Scientist: The target is a cobalamin binding protein from Armatimonadota: MYTYDMMEEMSECTVLSCPAQFSRLSAEAKLFQSLSDATRLAILKALVVRPLRVVDLCALTGRAQPNVSAHLACLRDSGLVIGKPKGRETYYAIAEPEMIAALKATERVVSKVGHRICGCPLLPLLEQ

The starting binder is a nanobody: QVQLVETGGGLVQAGGSLRLSCAASGNIEDLDRMGWYRQAPGKQRELVAAIILEGLLFYADSVQGRFTISRDNAKNAVYLQMNSLTPEDTAVYFCNAAKRVSPYSDEYYEYWGQGTQVTVSS

Folding the sequences together gives this model.
Amino acid sequence: MYTYDMMEEMSECTVLSCPAQFSRLSAEAKLFQSLSDATRLAILKALVVRPLRVVDLCALTGRAQPNVSAHLACLRDSGLVIGKPKGRETYYAIAEPEMIAALKATERVVSKVGHRICGCPLLPLLEQ
Amino acid sequence: QVQLVETGGGLVQAGGSLRLSCAASGNIEDLDRMGWYRQAPGKQRELVAAIILEGLLFYADSVQGRFTISRDNAKNAVYLQMNSLTPEDTAVYFCNAAKRVSPYSDEYYEYWGQGTQVTVSS
Repeated sequence: MYTYDMMEEMSECTVLSCPAQFSRLSAEAKLFQSLSDATRLAILKALVVRPLRVVDLCALTGRAQPNVSAHLACLRDSGLVIGKPKGRETYYAIAEPEMIAALKATERVVSKVGHRICGCPLLPLLEQ
Repeated sequence: QVQLVETGGGLVQAGGSLRLSCAASGNIEDLDRMGWYRQAPGKQRELVAAIILEGLLFYADSVQGRFTISRDNAKNAVYLQMNSLTPEDTAVYFCNAAKRVSPYSDEYYEYWGQGTQVTVSS
């Protein structure tokens, strides 16, 4: 079994820098690619309501703490999540307010065409 | 202001089923999370099931596979279908909802129903 915590130093979510000739479209594409992981998406959705601790996110996503912590590190390095210390605990929150609006908008799109999206043979299903 | 009213509780024999309903006094599409908590005598209230936005479902380990949460926006309601009930499911069940105040604040509103008793006899 492969676990994220057995990889010492590199996150699979490490985002390549955008060189000067890199188009904004390419950056947007990488943003959506980084969000296509089912666990990272679930973490972001859980954070829409309020900041949460790692233990809360583990409970809500059903994933083990090392896995959730690795995805949080990826989201933090990408600027999408920020950690806020509160006593002995860290609460995580969505760092970019526009991401909240985007997540809600995608829910509305999926409510309308989700069946067609899931049935599309050119779009592979996400592993859970 | 959102008011939540639970119905559907009652007495049922072990192995039976119940369906709880939670009617809201506002458009539930405006809520970011809806769910069910339960509290057994002498125990802390625990989260049982939740819908976050429309795509993230949560179930406590003790109810996974037996309970199903759903929402019906046309009826402005959230449901908890409880199957294969055991005496350990005996508790007061509370409907709960939450809404973020704005994208630019960590503040949120939280709303609670009055609770409905579920009693599972052996």

Where do they meet?

Colleague: The nanobody's CDR loops cover a mostly helical site, including target residues Ala42 to Pro51 and Pro97 to Ser111. Numbering is sequential along each chain, not by antibody convention. All structures and outcomes here are a model's predictions, plausible but unmeasured.

Scientist: What does leucine in place of the binder's Arg100 do?

Colleague: It is predicted to diminish binding greatly. This CDR3 arginine hydrogen-bonds to the backbone of target Leu47 and Val48 and rests against Ile100. Leucine's side chain cannot make those bonds, and the mutant cannot be placed reliably. Arginine stays.

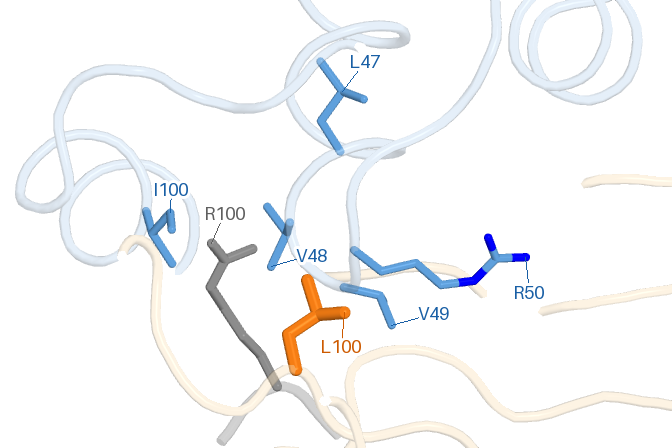
Leucine in place of Arg100, laid onto the earlier pose near target Leu47, Val48 and Ile100, with the old side chain gray, the new orange and the target blue. In every panel, a dashed line is a polar contact in that particular model; the text counts only contacts that most of the models share.

Scientist: And leucines in place of both Arg33 and Glu54?

Colleague: Computed binding goes up. In CDR1, Arg33 sits near the target's Arg50, another positive charge, whereas Leu33 meets its Val49. In CDR2, residue 54 keeps its packing and backbone hydrogen bond with target Glu107. Relieved repulsion is a plausible cause, though neither swap is isolated. Both carry forward.

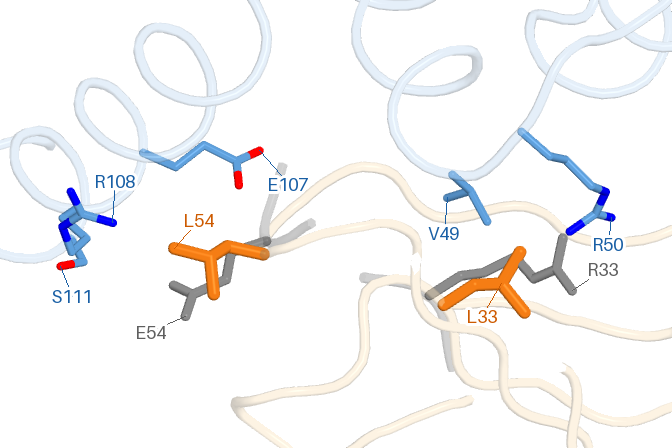
Leucines in place of Arg33 and Glu54, near target Val49, Arg50 and Glu107.

Scientist: What about leucine in place of Phe58, with asparagine in place of Tyr108?

Colleague: That mutant is predicted to bind worse and is dropped. Residue 58 keeps target Leu60 but loses Ala59. Residue 108 trades contact with target Arg50 for a hydrogen bond to the Val49 backbone. Elsewhere, binder Asp30 gains a salt bridge to target Lys104, while binder Pro103 leaves target Pro97. Either swap could be responsible.

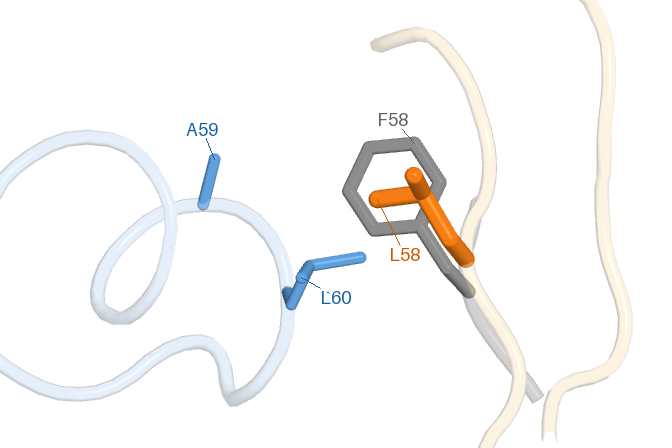
Leucine in place of Phe58, beside target Ala59 and Leu60.

Scientist: Alanine in place of Asp106?

Colleague: Computed binding goes down sharply. Either residue at this CDR3 position touches target Pro51, but only aspartate forms a salt bridge with Lys84. Losing that charge pair probably explains the fall, and Asp106 stays.

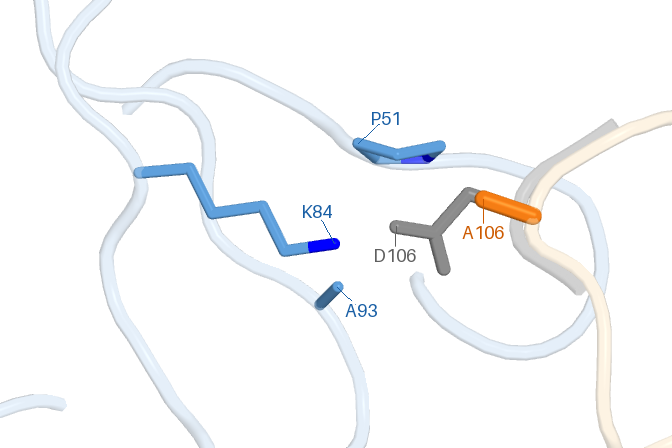
Alanine in place of Asp106, near target Pro51 and Lys84.

Scientist: How does methionine in place of Phe58 fare?

Colleague: About the same by the score. Flexible and still hydrophobic, it keeps target Leu60 and reaches Thr61 instead of Ala59. The binder's Leu47 takes over from its Ile52 against Leu60, and its Leu54 picks up target Arg108. These exchanges seem to balance, so phenylalanine remains.

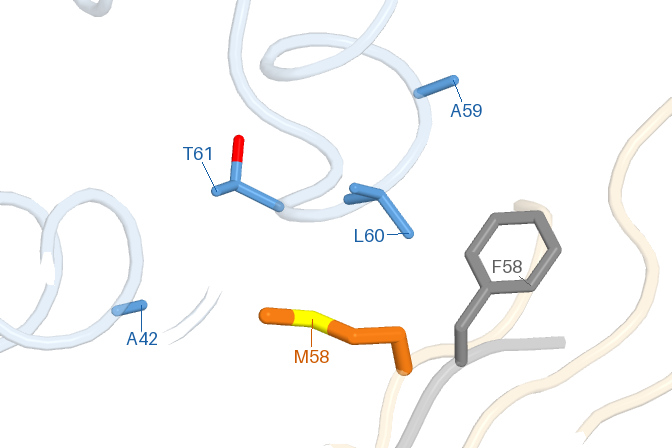
Methionine in place of Phe58, with target Ala59, Leu60 and Thr61.

Scientist: Leucine in place of Gly55?

Colleague: This swap is predicted to boost binding. The CDR2 glycine only grazes target Glu107. Leucine lies against both Glu107 and Val110 and makes a backbone hydrogen bond to Glu107. Covering more nonpolar surface probably helps, and Leu55 joins the best design so far.

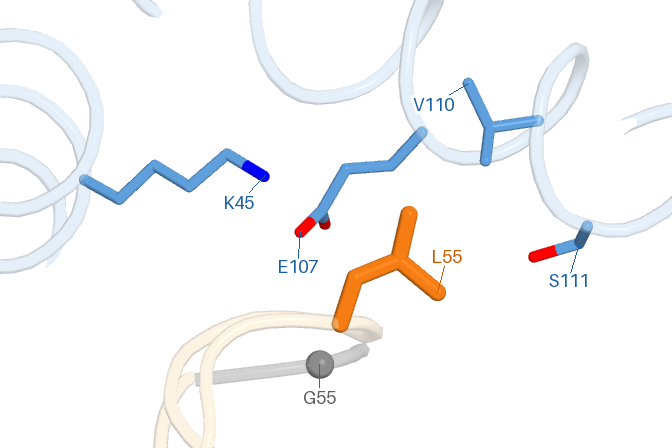
Leucine in place of Gly55, near target Glu107 and Val110.

Scientist: And leucine in place of Asp106?

Colleague: The mutant is far inferior by the score and is discarded. Leucine touches target Pro51 and Lys84 but cannot pair with the lysine's charge, and binder Phe58 loses target Ala59. Taken with alanine, this suggests that nonpolar contact cannot replace the salt bridge.

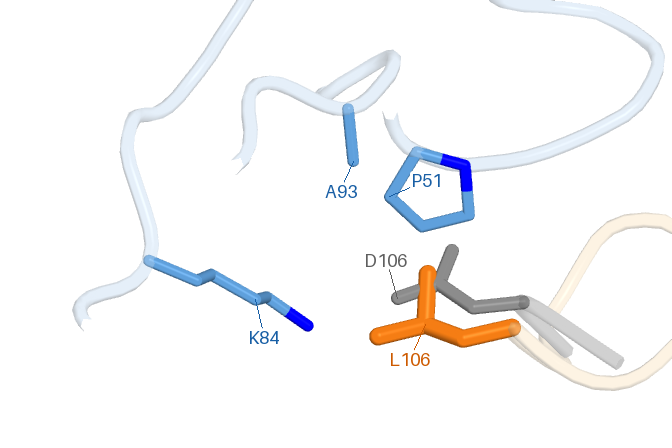
Leucine in place of Asp106, beside target Pro51 and Lys84.

Scientist: What about asparagine in place of Tyr108 on its own?

Colleague: Computed binding holds about steady, so tyrosine stays. A hydrogen bond to the target's Val49 backbone again replaces contact with Arg50, which now forms a salt bridge with binder Glu110. Binder Phe58 loses target Ala59. This points to Leu58 as the liability in the earlier pair, although the surrounding design has since changed.

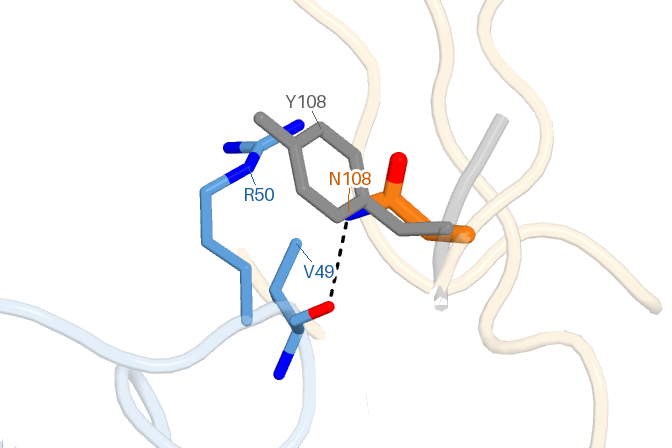
Asparagine in place of Tyr108, with target Val49 and Arg50.

Scientist: Proline in place of Leu55?

Colleague: It is predicted to bind worse. Proline only brushes target Lys45 and Glu107, giving up the Val110 contact and the backbone hydrogen bond, and binder Leu53 also loses Glu107. Proline lacks an amide hydrogen and restricts the backbone, either of which could disturb this loop. Leu55 is retained.

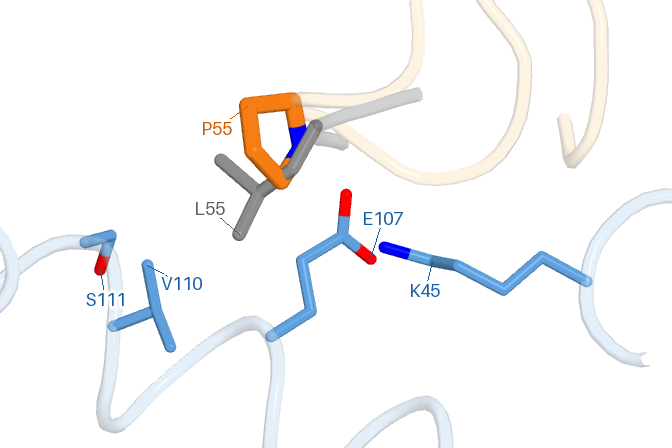
Proline in place of Leu55, near target Lys45, Glu107 and Val110.

Scientist: Asparagine in place of Arg100, together with tryptophan in place of Tyr104?

Colleague: Computed binding goes down steeply, and neither is kept. Asparagine hydrogen-bonds to the target backbone at Val48 and Val49 and touches Val49, but lacks arginine's contacts with Leu47 and Ile100. Tryptophan rests on target Pro97, as tyrosine does. Binder Leu53 and Pro103 gain target Lys104 and Ile100, respectively. Losing arginine's reach may be the cause, which would fit the leucine result there, but tryptophan could contribute.

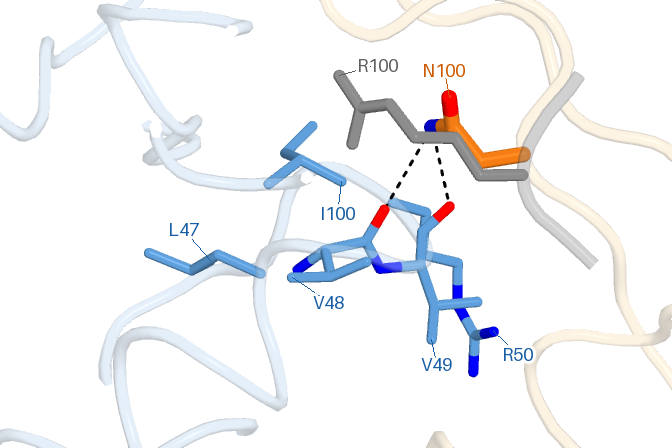
Asparagine in place of Arg100, beside target Leu47, Val48, Val49 and Ile100.

Scientist: Phenylalanine in place of Leu54, plus lysine in place of Leu55?

Colleague: The pair is predicted to diminish binding greatly. Phenylalanine finds no lasting contact, and lysine only skims target Glu107 and Ser111. Both backbone hydrogen bonds to Glu107 vanish, along with packing against Arg108 and Val110. A hydrogen bond from binder Tyr104 to target Glu98 apparently cannot compensate. Both leucines stay.

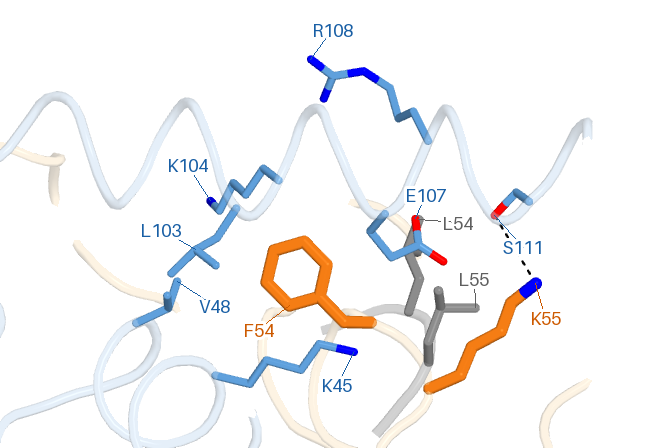
Phenylalanine in place of Leu54 and lysine in place of Leu55, near target Glu107, Arg108 and Ser111.

Scientist: How about tyrosine in place of Leu53, with glutamate in place of Tyr104?

Colleague: That mutant is inferior by the score and is set aside. Tyrosine keeps target Glu107 but leaves Lys45 and Val48 for Lys104 and a hydrogen bond to Arg108. Glutamate still touches target Pro97, though without an aromatic ring. Poorer nonpolar packing at either position could explain it.

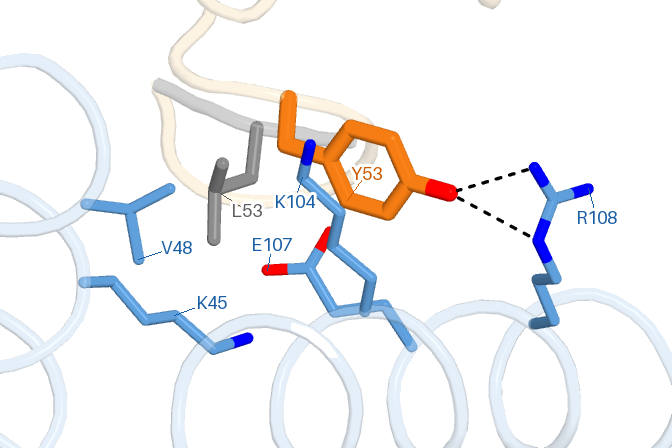
Tyrosine in place of Leu53, among target Lys45, Val48, Lys104, Glu107 and Arg108.

Scientist: Isoleucine in place of Ala98?

Colleague: This one is predicted to bind better. The CDR3 alanine scarcely reaches target Val49 and Arg50, while isoleucine settles against both, probably filling spare room. Although binder Phe58 loses target Ala59, this becomes the best design so far.

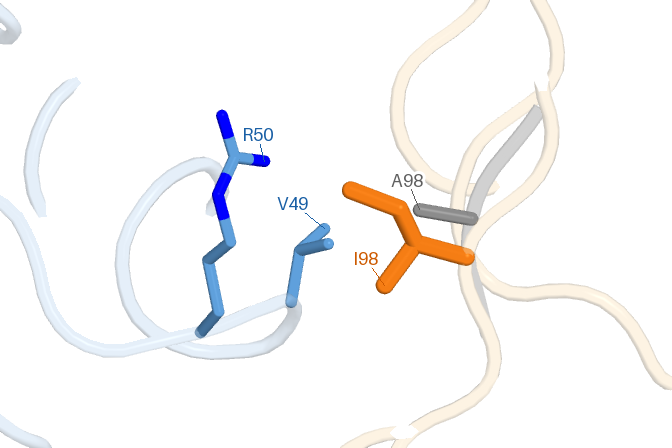
Isoleucine in place of Ala98, beside target Val49 and Arg50.

Scientist: Methionine in place of Leu33?

Colleague: Predicted binding is essentially unchanged. Both side chains offer target Val49 an uncharged, hydrophobic surface, and either seems adequate. Leucine stays.

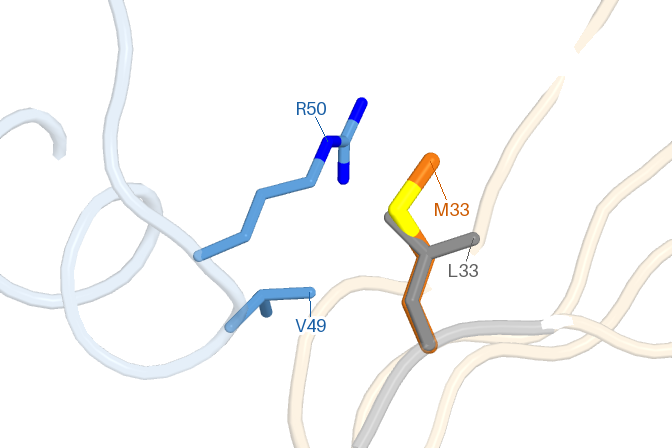
Methionine in place of Leu33, near target Val49 and Arg50.

Scientist: Histidine in place of Leu53?

Colleague: It is predicted to bind far worse, so leucine remains. The contacts do not explain this: histidine meets the same target residues, Lys45, Val48 and Glu107, and binder Tyr104 even gains a hydrogen bond to target Glu98. Burying a polar ring there may be costly.

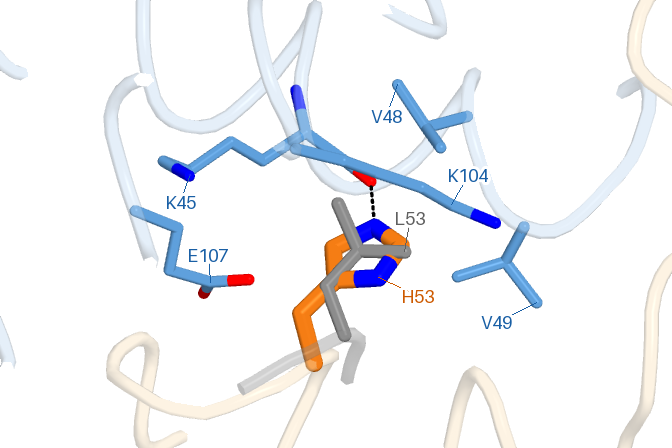
Histidine in place of Leu53, with target Lys45, Val48 and Glu107.

Scientist: And isoleucine in place of Pro103?

Colleague: The two are about level by the score. Isoleucine keeps target Pro97 and adds Ile100, but the extra contact brings no clear gain, and proline stays.

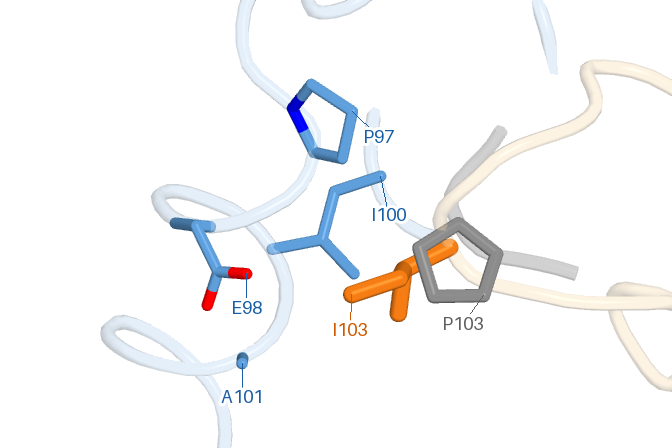
Isoleucine in place of Pro103, near target Pro97 and Ile100.

Scientist: Which design is best overall?

Colleague: The one with leucines in place of Arg33, Glu54 and Gly55, and isoleucine in place of Ala98. It is predicted to bind far better than the start, with a confidently modelled interface.

Its sequence is: QVQLVETGGGLVQAGGSLRLSCAASGNIEDLDLMGWYRQAPGKQRELVAAIILLLLLFYADSVQGRFTISRDNAKNAVYLQMNSLTPEDTAVYFCNAIKRVSPYSDEYYEYWGQGTQVTVSS

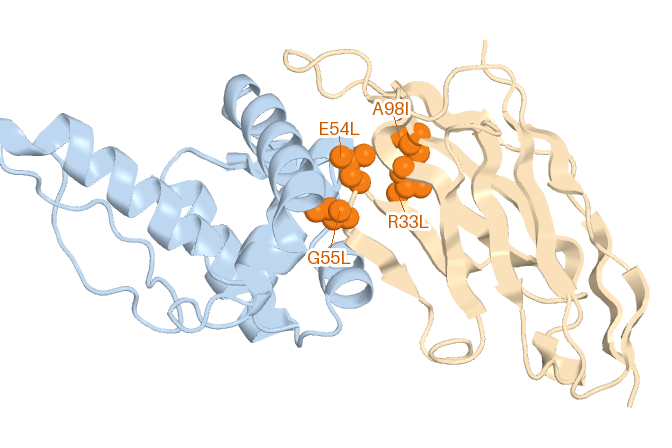
The whole final complex, with the target pale blue, the binder pale orange and side chains that differ from the start as orange spheres.

Scientist: So what does this target want from a binder?

Colleague: The predictions favor two charged anchors in CDR3: Arg100, reaching the target backbone at Leu47 and Val48, and Asp106, paired with target Lys84. Elsewhere they favor aliphatic packing. Binder Ile98 and a leucine or methionine at 33 cover target Val49. In CDR2, Leu53 meets target Lys45 and Val48, while Leu54 and Leu55 lie along the target helix and make backbone hydrogen bonds to Glu107.

The binder tolerates methionine at 58, isoleucine at 103 and asparagine at 108. The predictions argue against replacing either anchor, or putting histidine at 53 or proline at 55. Less certainly, since these come from paired swaps, they disfavor arginine at 33, tyrosine at 53, leucine at 58, and phenylalanine at 54 with lysine at 55.